# A helical minibinder against a bacterial nucleotidyltransferase family protein

The starting design is a 75-residue minibinder that rests two of its helices against the target, a nucleotidyltransferase family protein. All structures here are predictions, and every effect on binding is computed from them rather than measured.

Target sequence: MPEDLIFSRREIEFLRELARQNVEFMLVGAAAAALQGAPVVTQDVDLWFEDLKDPGIQKALRKSGGIMVPSFGQNPPTFAGDAVKLFDIVLTMHGLESFADEKKNSFCLRLGSACVRVLALDRIIASKEAVRRPKDLLILPVLRDTLKTLGQNKKKRTASRTSRNREE

Starting design: NKKKVKKIKKKLKAKLKKVKSKKKLKELKELEDEIVNFLQEIEDSDDGDVSEEELEELYQLLIQVKIAIKQVKNQ

A model of the two together, with the target as the first chain:
């Protein structure tokens, strides 16, 4: 299971509870790229939240033994607790549209009966191209190669099945 | 519950100072868990007895522990 390569059991349960509580969030960043086949190693899992005031977030944290440390001074909000400490809070994806608009550019990752949204790889690339931090520039060639491979596999799979579904 | 929170906060501050000087990862992680559990107890009590200043101090202690853990891991 792809989630077993990235998430611990307790981290999976946190994600499932967020989804069960109907929290609007999606996986973004390197972890989301890895779930789409990018050969990247990441311990940080970026979660893009539409609204941190959603009470479902606090309910999911409580069930996972975690808390949210609110922003104060120059410190951004963060999670604490063993099950959630590797999740990073993202409120804005630089270079992208709003959360609601980008939701159309996501897909459902099944974690048991729950759907956890994952931002599509082309949007992850677009955001990193807009940000252009040194670490983003280093990973971009790998992500672009992964995206190209996904497009080629989709094209081959579609051509193999076009006799049933598609006119060219 | 103000007296309880103030007492526990003082103990956590003293514990952090001691554990931080020893730079032992396991003790720092245990302290992190202790602070998280205490903050959850405050939330579960759902009374207004804990001031915003006391909560902020507890959050700051937690952040100091998280920084110390990161520093020990980077050695």
């Amino acid at each position: 299971m792809p989630e077993d390569l990235i998430f611990s059991r307790r981290e999976i349960e946190f994600l499932r509870e967020l989804a069960r509580q109907n929290v609007e969030f999606m996986l973004v960043g390197a972890a989301a790229a890895a779930l789409q086949g990018a050969p990247v190693v990441t311990q940080d899992v970026d979660l893009w939240f539409e609204d941190l005031k959603d009470p479902g977030i606090q309910k999911a944290l409580r069930k996972s033994g975690g808390i949210m440390v609110p922003s104060f001074g120059q410190n951004p909000p963060t999670f604490a607790g063993d099950a959630v400490k590797l999740f990073d809070i993202v409120l804005t994806m630089h270079g992208l549209e709003s959360f609601a608009d980008e939701k159309k550019n996501s897909f459902c990752l099944r974690l048991g009966s729950a759907c956890v949204r994952v931002l599509a790889l082309d949007r992850i690339i677009a955001s990193k191209e807009a940000v252009r931090r040194p670490k983003d520039l280093l990973i971009l060639p790998v992500l672009r190669d992964t995206l190209k491979t996904l497009g080629q596999n989709k094209k081959k799979r579609t051509a193999s099945r076009t006799s049933r579904n598609r006119e060219e | 519950n103000k007296k309880k929170v103030k007492k526990i906060k003082k103990k956590l501050k003293a514990k952090l100072k001691k554990v931080k000087s020893k730079k032992k990862l396991k003790e720092l992680k245990e302290l992190e868990d202790e602070i998280v559990n205490f903050l959850q107890e405050i939330e579960d009590s759902d009374d207004g007895d804990v001031s915003e200043e006391e909560l902020e101090e507890l959050y700051q202690l937690l952040i100091q522990v998280k920084i110390a853990i990161k520093q020990v891991k980077n050695q």

On the binder's second helix, V36, L39 and Q40 gather around target I67. Q40 also hydrogen-bonds to the backbone of target G66, and binder D44 forms a salt bridge with target R62.

On the third helix, E56, Y59, Q60 and I63 surround F72, which lies in a target loop. Binder L62 lies against target I67 and A80, and binder K66 hydrogen-bonds to the backbone of target F79.

## The two helical faces

Round 1 introduces D44Q and Y59F, and it would seem that they leave predicted affinity about where it was. Binder F59 covers target V69, P70 and F72 as tyrosine did, so the hydroxyl appears dispensable. Q44 gives up the salt bridge to target R62, but binder E43 takes it over, which may mask the loss. Neither substitution is kept.

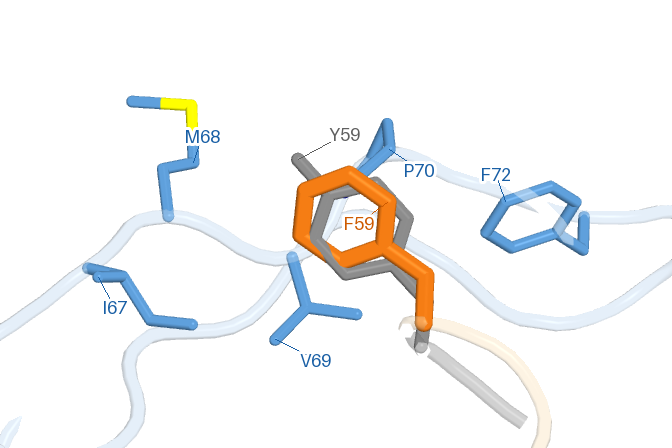
Y59F beside target I67, M68, V69, P70 and F72, with the old side chain gray, the new one orange and target residues blue. Dashes in these pictures mark polar contacts in a single prediction; only those that persist from model to model count as bonds in the text.

In round 2, K66M with Q71E is predicted to strengthen binding. Binder position 66 trades its hydrogen bond to target F79 for nonpolar contact with target A80, while position 71 makes no lasting contact as either residue. An uncharged side chain may suit this strand better than lysine, although the two effects cannot be separated. This becomes the best design so far.

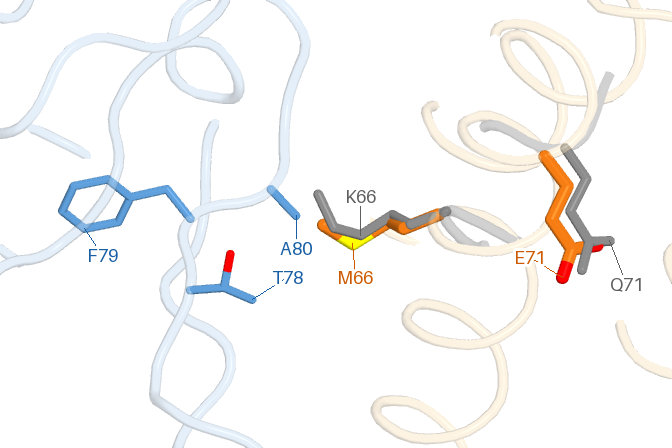
K66M and Q71E, with target T78, F79 and A80.

Round 3 tries V65T, and the modeled complex suggests essentially no change in binding. Neither side chain holds a contact with the target, so the added hydroxyl has no partner there. Valine stays.

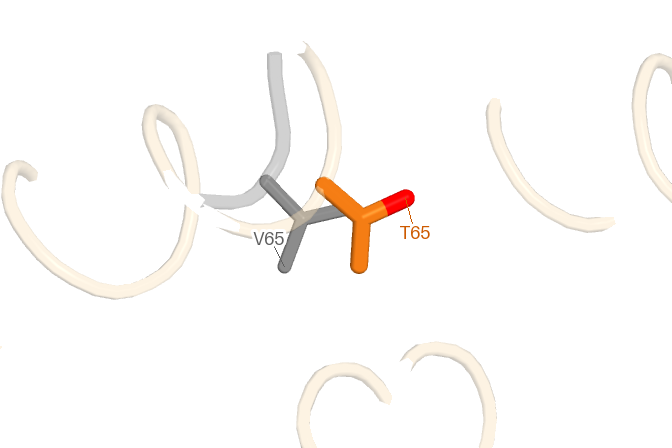
V65T, with no target residue near enough to draw.

Round 4 pairs E32F with Y59H, and predicted engagement of the target wanes sharply. The variant cannot be placed reliably, so its contacts are unknown. The substitutions remove binder E32's salt bridge to target K85 and put a more polar ring where Y59 covered target V69, P70 and F72. Either could be responsible, and both are dropped.

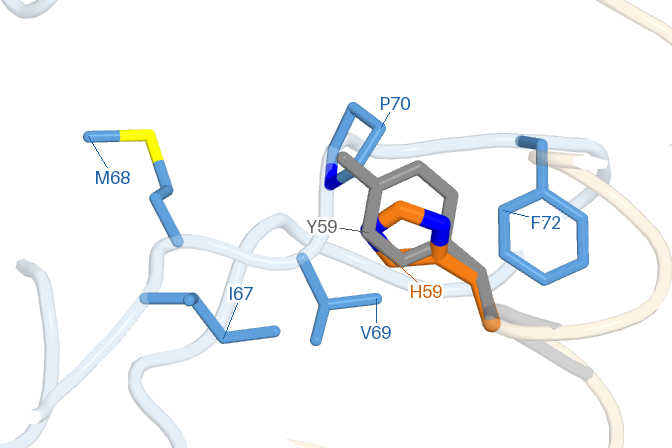
Y59H, laid onto the earlier design's pose, with target I67, M68, V69, P70 and F72.

Round 5 brings L39R and Q60D, which would seem to leave predicted affinity far lower. Again no dependable binding position emerges. Binder L39 had rested on target I67 and Q60 on target F72, so each substitution offers a charge to a hydrophobic partner. Burying charge is costly and may explain why the pair fails to advance.

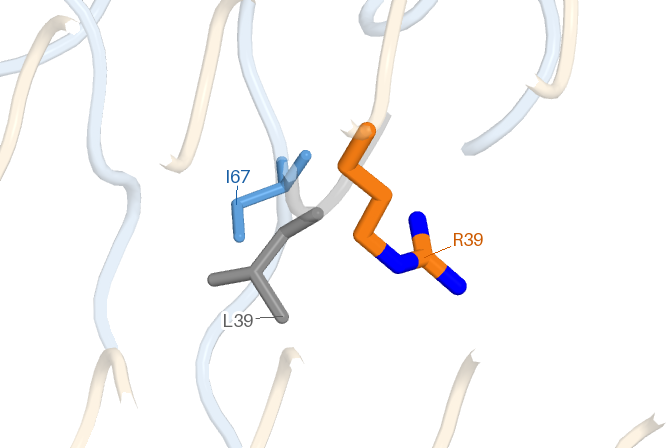
L39R next to target I67.

## Around target I67 and its neighbors

In round 6, E43F with Q60G is predicted to leave binding largely unchanged. Binder F43 settles against target I67, which glutamate only grazed, while G60 has no side chain to reach target F72. The gain and loss may cancel, or both may be minor. The pair is not retained.

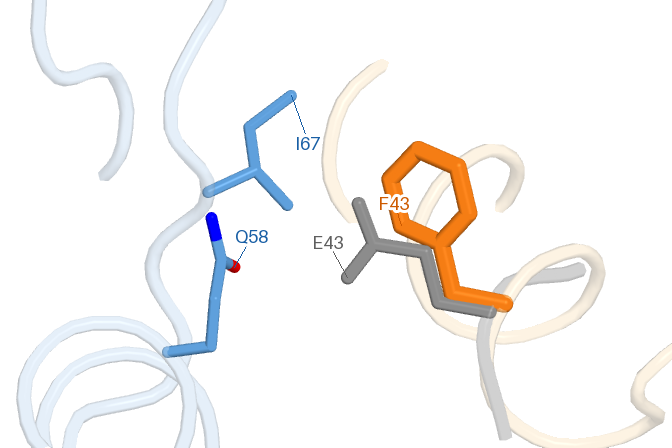
E43F with target Q58 and I67.

Round 7 combines Q40H and E43Q, and the model suggests tighter binding than for the best design so far. Binder H40 preserves the hydrogen bond to target G66 and the contacts with G65 and I67, and it also reaches target R62. Q43 remains at the fringe, and binder L62 loses contact with target I67.

A ring that can both hydrogen-bond and lie against arginine is a plausible source of the gain, but removing the charge at position 43 may also contribute. Both substitutions are carried forward.

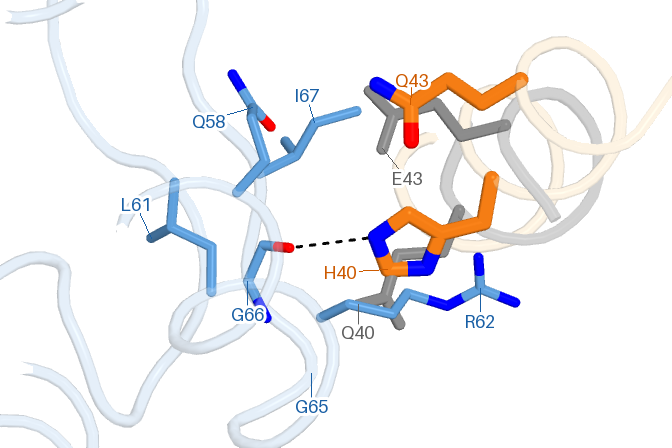
Q40H and E43Q among target Q58, L61, R62, G65, G66 and I67.

With Q43I and E56D in round 8, predicted engagement persists at about the same level. Binder I43 only brushes target I67, and the shorter D56 still meets target F72. Among several small shifts, binder K29 gains a salt bridge to target D82 and H40 loses contact with target G65. The variant is set aside.

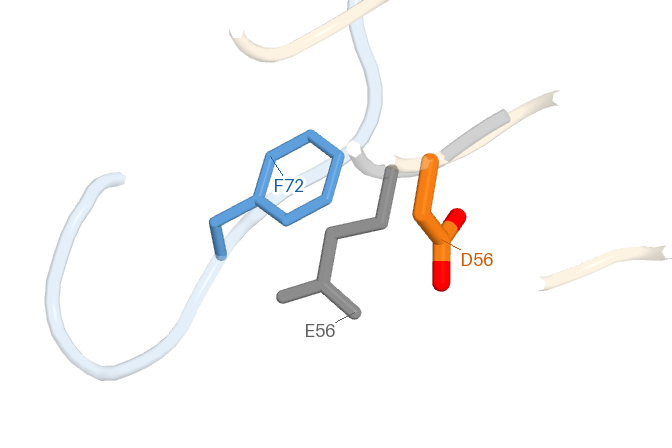
E56D beside target F72.

## The strand at target A80 and the nearby charges

Round 9 introduces L62F and M66Y, and it would seem that predicted affinity ends up far lower. Binder L62 had fitted against target V69 and A80, with M66 also on A80. Two rigid rings may be too bulky for that shared space, though without a trustworthy model of the complex this remains an inference. Leucine and methionine stay.

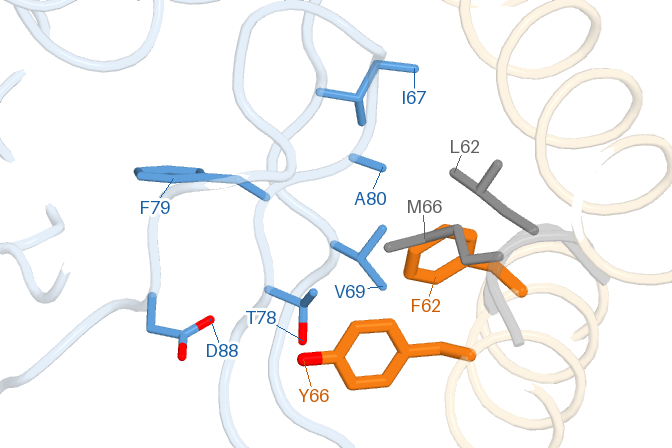
L62F and M66Y with target I67, V69, T78, F79, A80 and D88.

In round 10, K73S is expected to leave binding much as it was. Binder K73 sits near the like charge of target K85, whereas serine makes no stable contact. The repulsion is perhaps weak because flexible lysines can turn away into water. The substitution is not adopted.

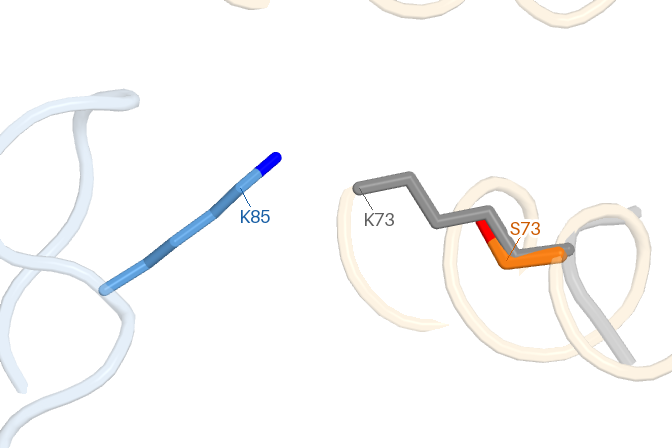
K73S near target K85.

Round 11 tests E56I with M66T, and the modeled complex suggests no real change in binding. Binder I56 touches target F72 as glutamate did, while T66 contacts target K85 in place of A80. Binder K29 pairs with target D82, E32 meets target G81, and H40 slips off target G65. Methionine's contact with A80 thus looks replaceable in this setting, but the best design so far stands.

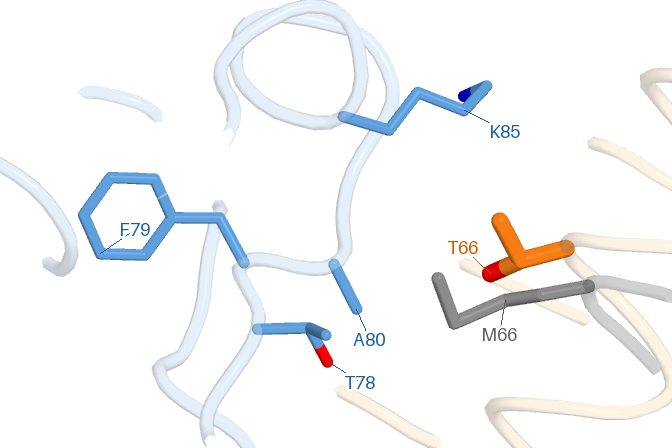
M66T with target T78, F79, A80 and K85.

## The second helix at the target's glycines

Round 12 makes the single substitution H40E, and predicted engagement falls steeply. Binder E40 retains the hydrogen bond to target G66 and contact with G65, but loses target R62 and I67. Binder V36 also shifts from target I67 to A80.

Although arginine is nearby, no new salt bridge appears. Since neutral glutamine and histidine both serve here, the likely problem is a carboxylate pressed against backbone, together with the lost packing. Histidine is retained.

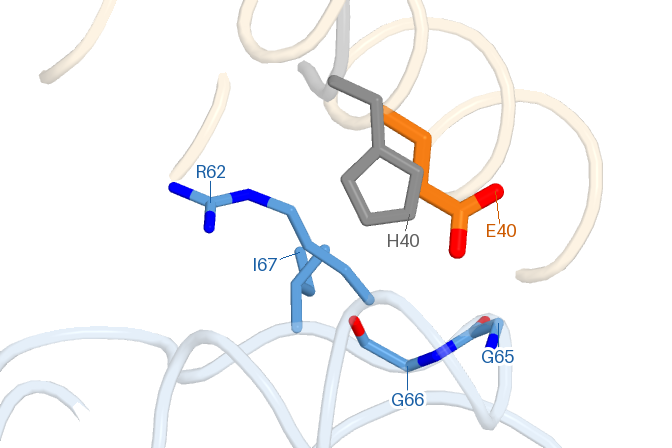
H40E with target R62, G65, G66 and I67.

Round 13 pairs H40P with Q60I, which would seem to leave predicted affinity lower. Binder P40 touches only target I67 and forfeits the hydrogen bond to G66, and proline can also distort a helix. Binder I60 maintains contact with target F72, and V36 adds target A80 and G81. The losses point toward proline, though it is not tested alone, and neither substitution is kept.

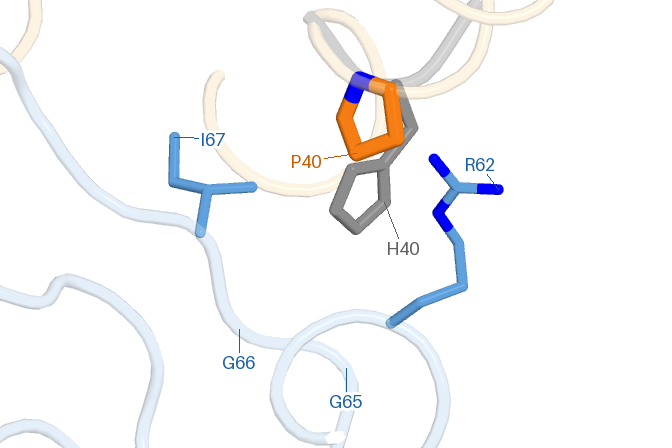
H40P with target R62, G65, G66 and I67.

In round 14, E32R with V36E is predicted to weaken binding greatly. No convincing complex forms in the model. Arginine might have relieved the repulsion between binder E32 and target D82, but glutamate puts a charge where V36 lay on target I67. That mismatch is a plausible cause, and the pair is discarded.

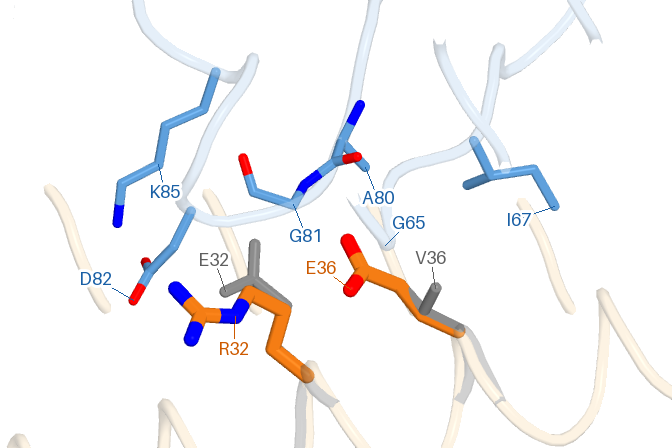
V36E and E32R, laid onto the earlier design's pose, with target G65, I67, A80, G81, D82 and K85.

## The loop carrying target F72

Round 15 tries I63L, and the modeled complex suggests that it tightens binding. Binder L63 stays on target F72 and exchanges V69 for N75, while binder Y59 gains contact with target I67. The two isomers are similarly hydrophobic, so shape probably matters: leucine branches farther from the backbone and also sits more readily in a helix. This is now the best design so far.

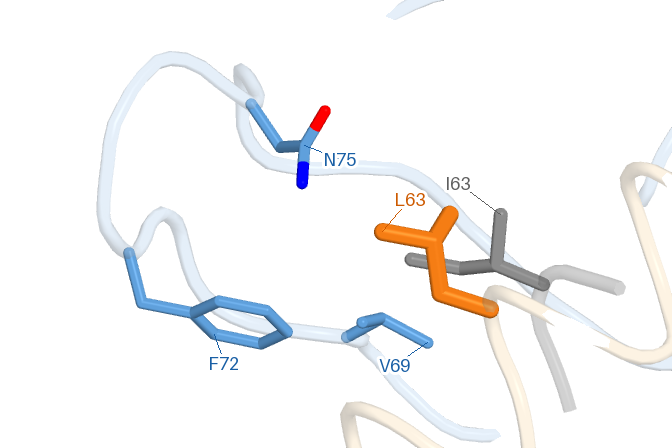
I63L with target V69, F72 and N75.

Round 16 combines E56S and Y59L, and predicted engagement intensifies. Binder S56 only skims target F72, and L59 holds target P70 and F72 while releasing I67 and V69. The thinner contacts do not explain the gain. Smaller side chains may let the helix seat more comfortably, but neither can be credited alone. Both are kept.

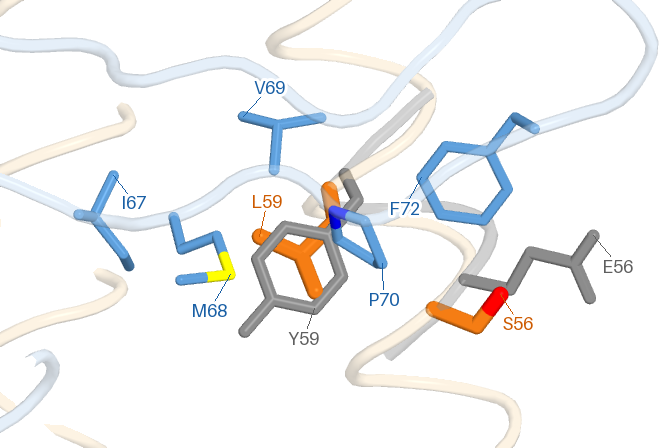
Y59L and E56S with target I67, M68, V69, P70 and F72.

## The assembled interface

The round 16 variant is the best overall, carrying Q40H, E43Q, E56S, Y59L, I63L, K66M and Q71E. Its interface is modeled with confidence, and it is predicted to bind far better than the starting design.

Final design: NKKKVKKIKKKLKAKLKKVKSKKKLKELKELEDEIVNFLHEIQDSDDGDVSEEELSELLQLLLQVMIAIKEVKNQ

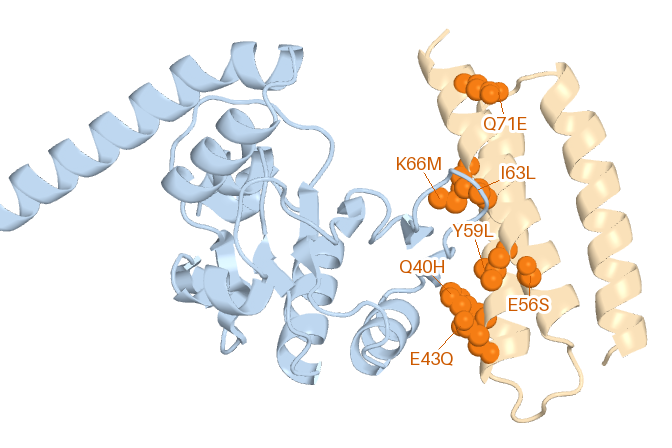
The whole final complex, with the target pale blue, the binder pale orange and side chains that differ from the start as orange spheres.

## What the target asks of a binder

On the binder's third helix, the predictions favor medium-sized nonpolar side chains: leucines at 59 and 63 around target F72, leucine at 62 on target V69 and A80, and methionine at 66 on target T78 and A80. On the second helix, they favor retaining V36 and L39 near target I67, with histidine at 40 to hydrogen-bond to target G66 and lie against R62. Binder D44 supplies a salt bridge to that same arginine.

Binder positions 43, 56, 65 and 73 appear tolerant, and 60 can do without its side chain when paired with E43F. The clearest thing to avoid is glutamate at 40. With less certainty, because each was tried alongside another substitution, the predictions also disfavor charges at 36 and 39, proline at 40, histidine at 59, and aromatic rings at both 62 and 66.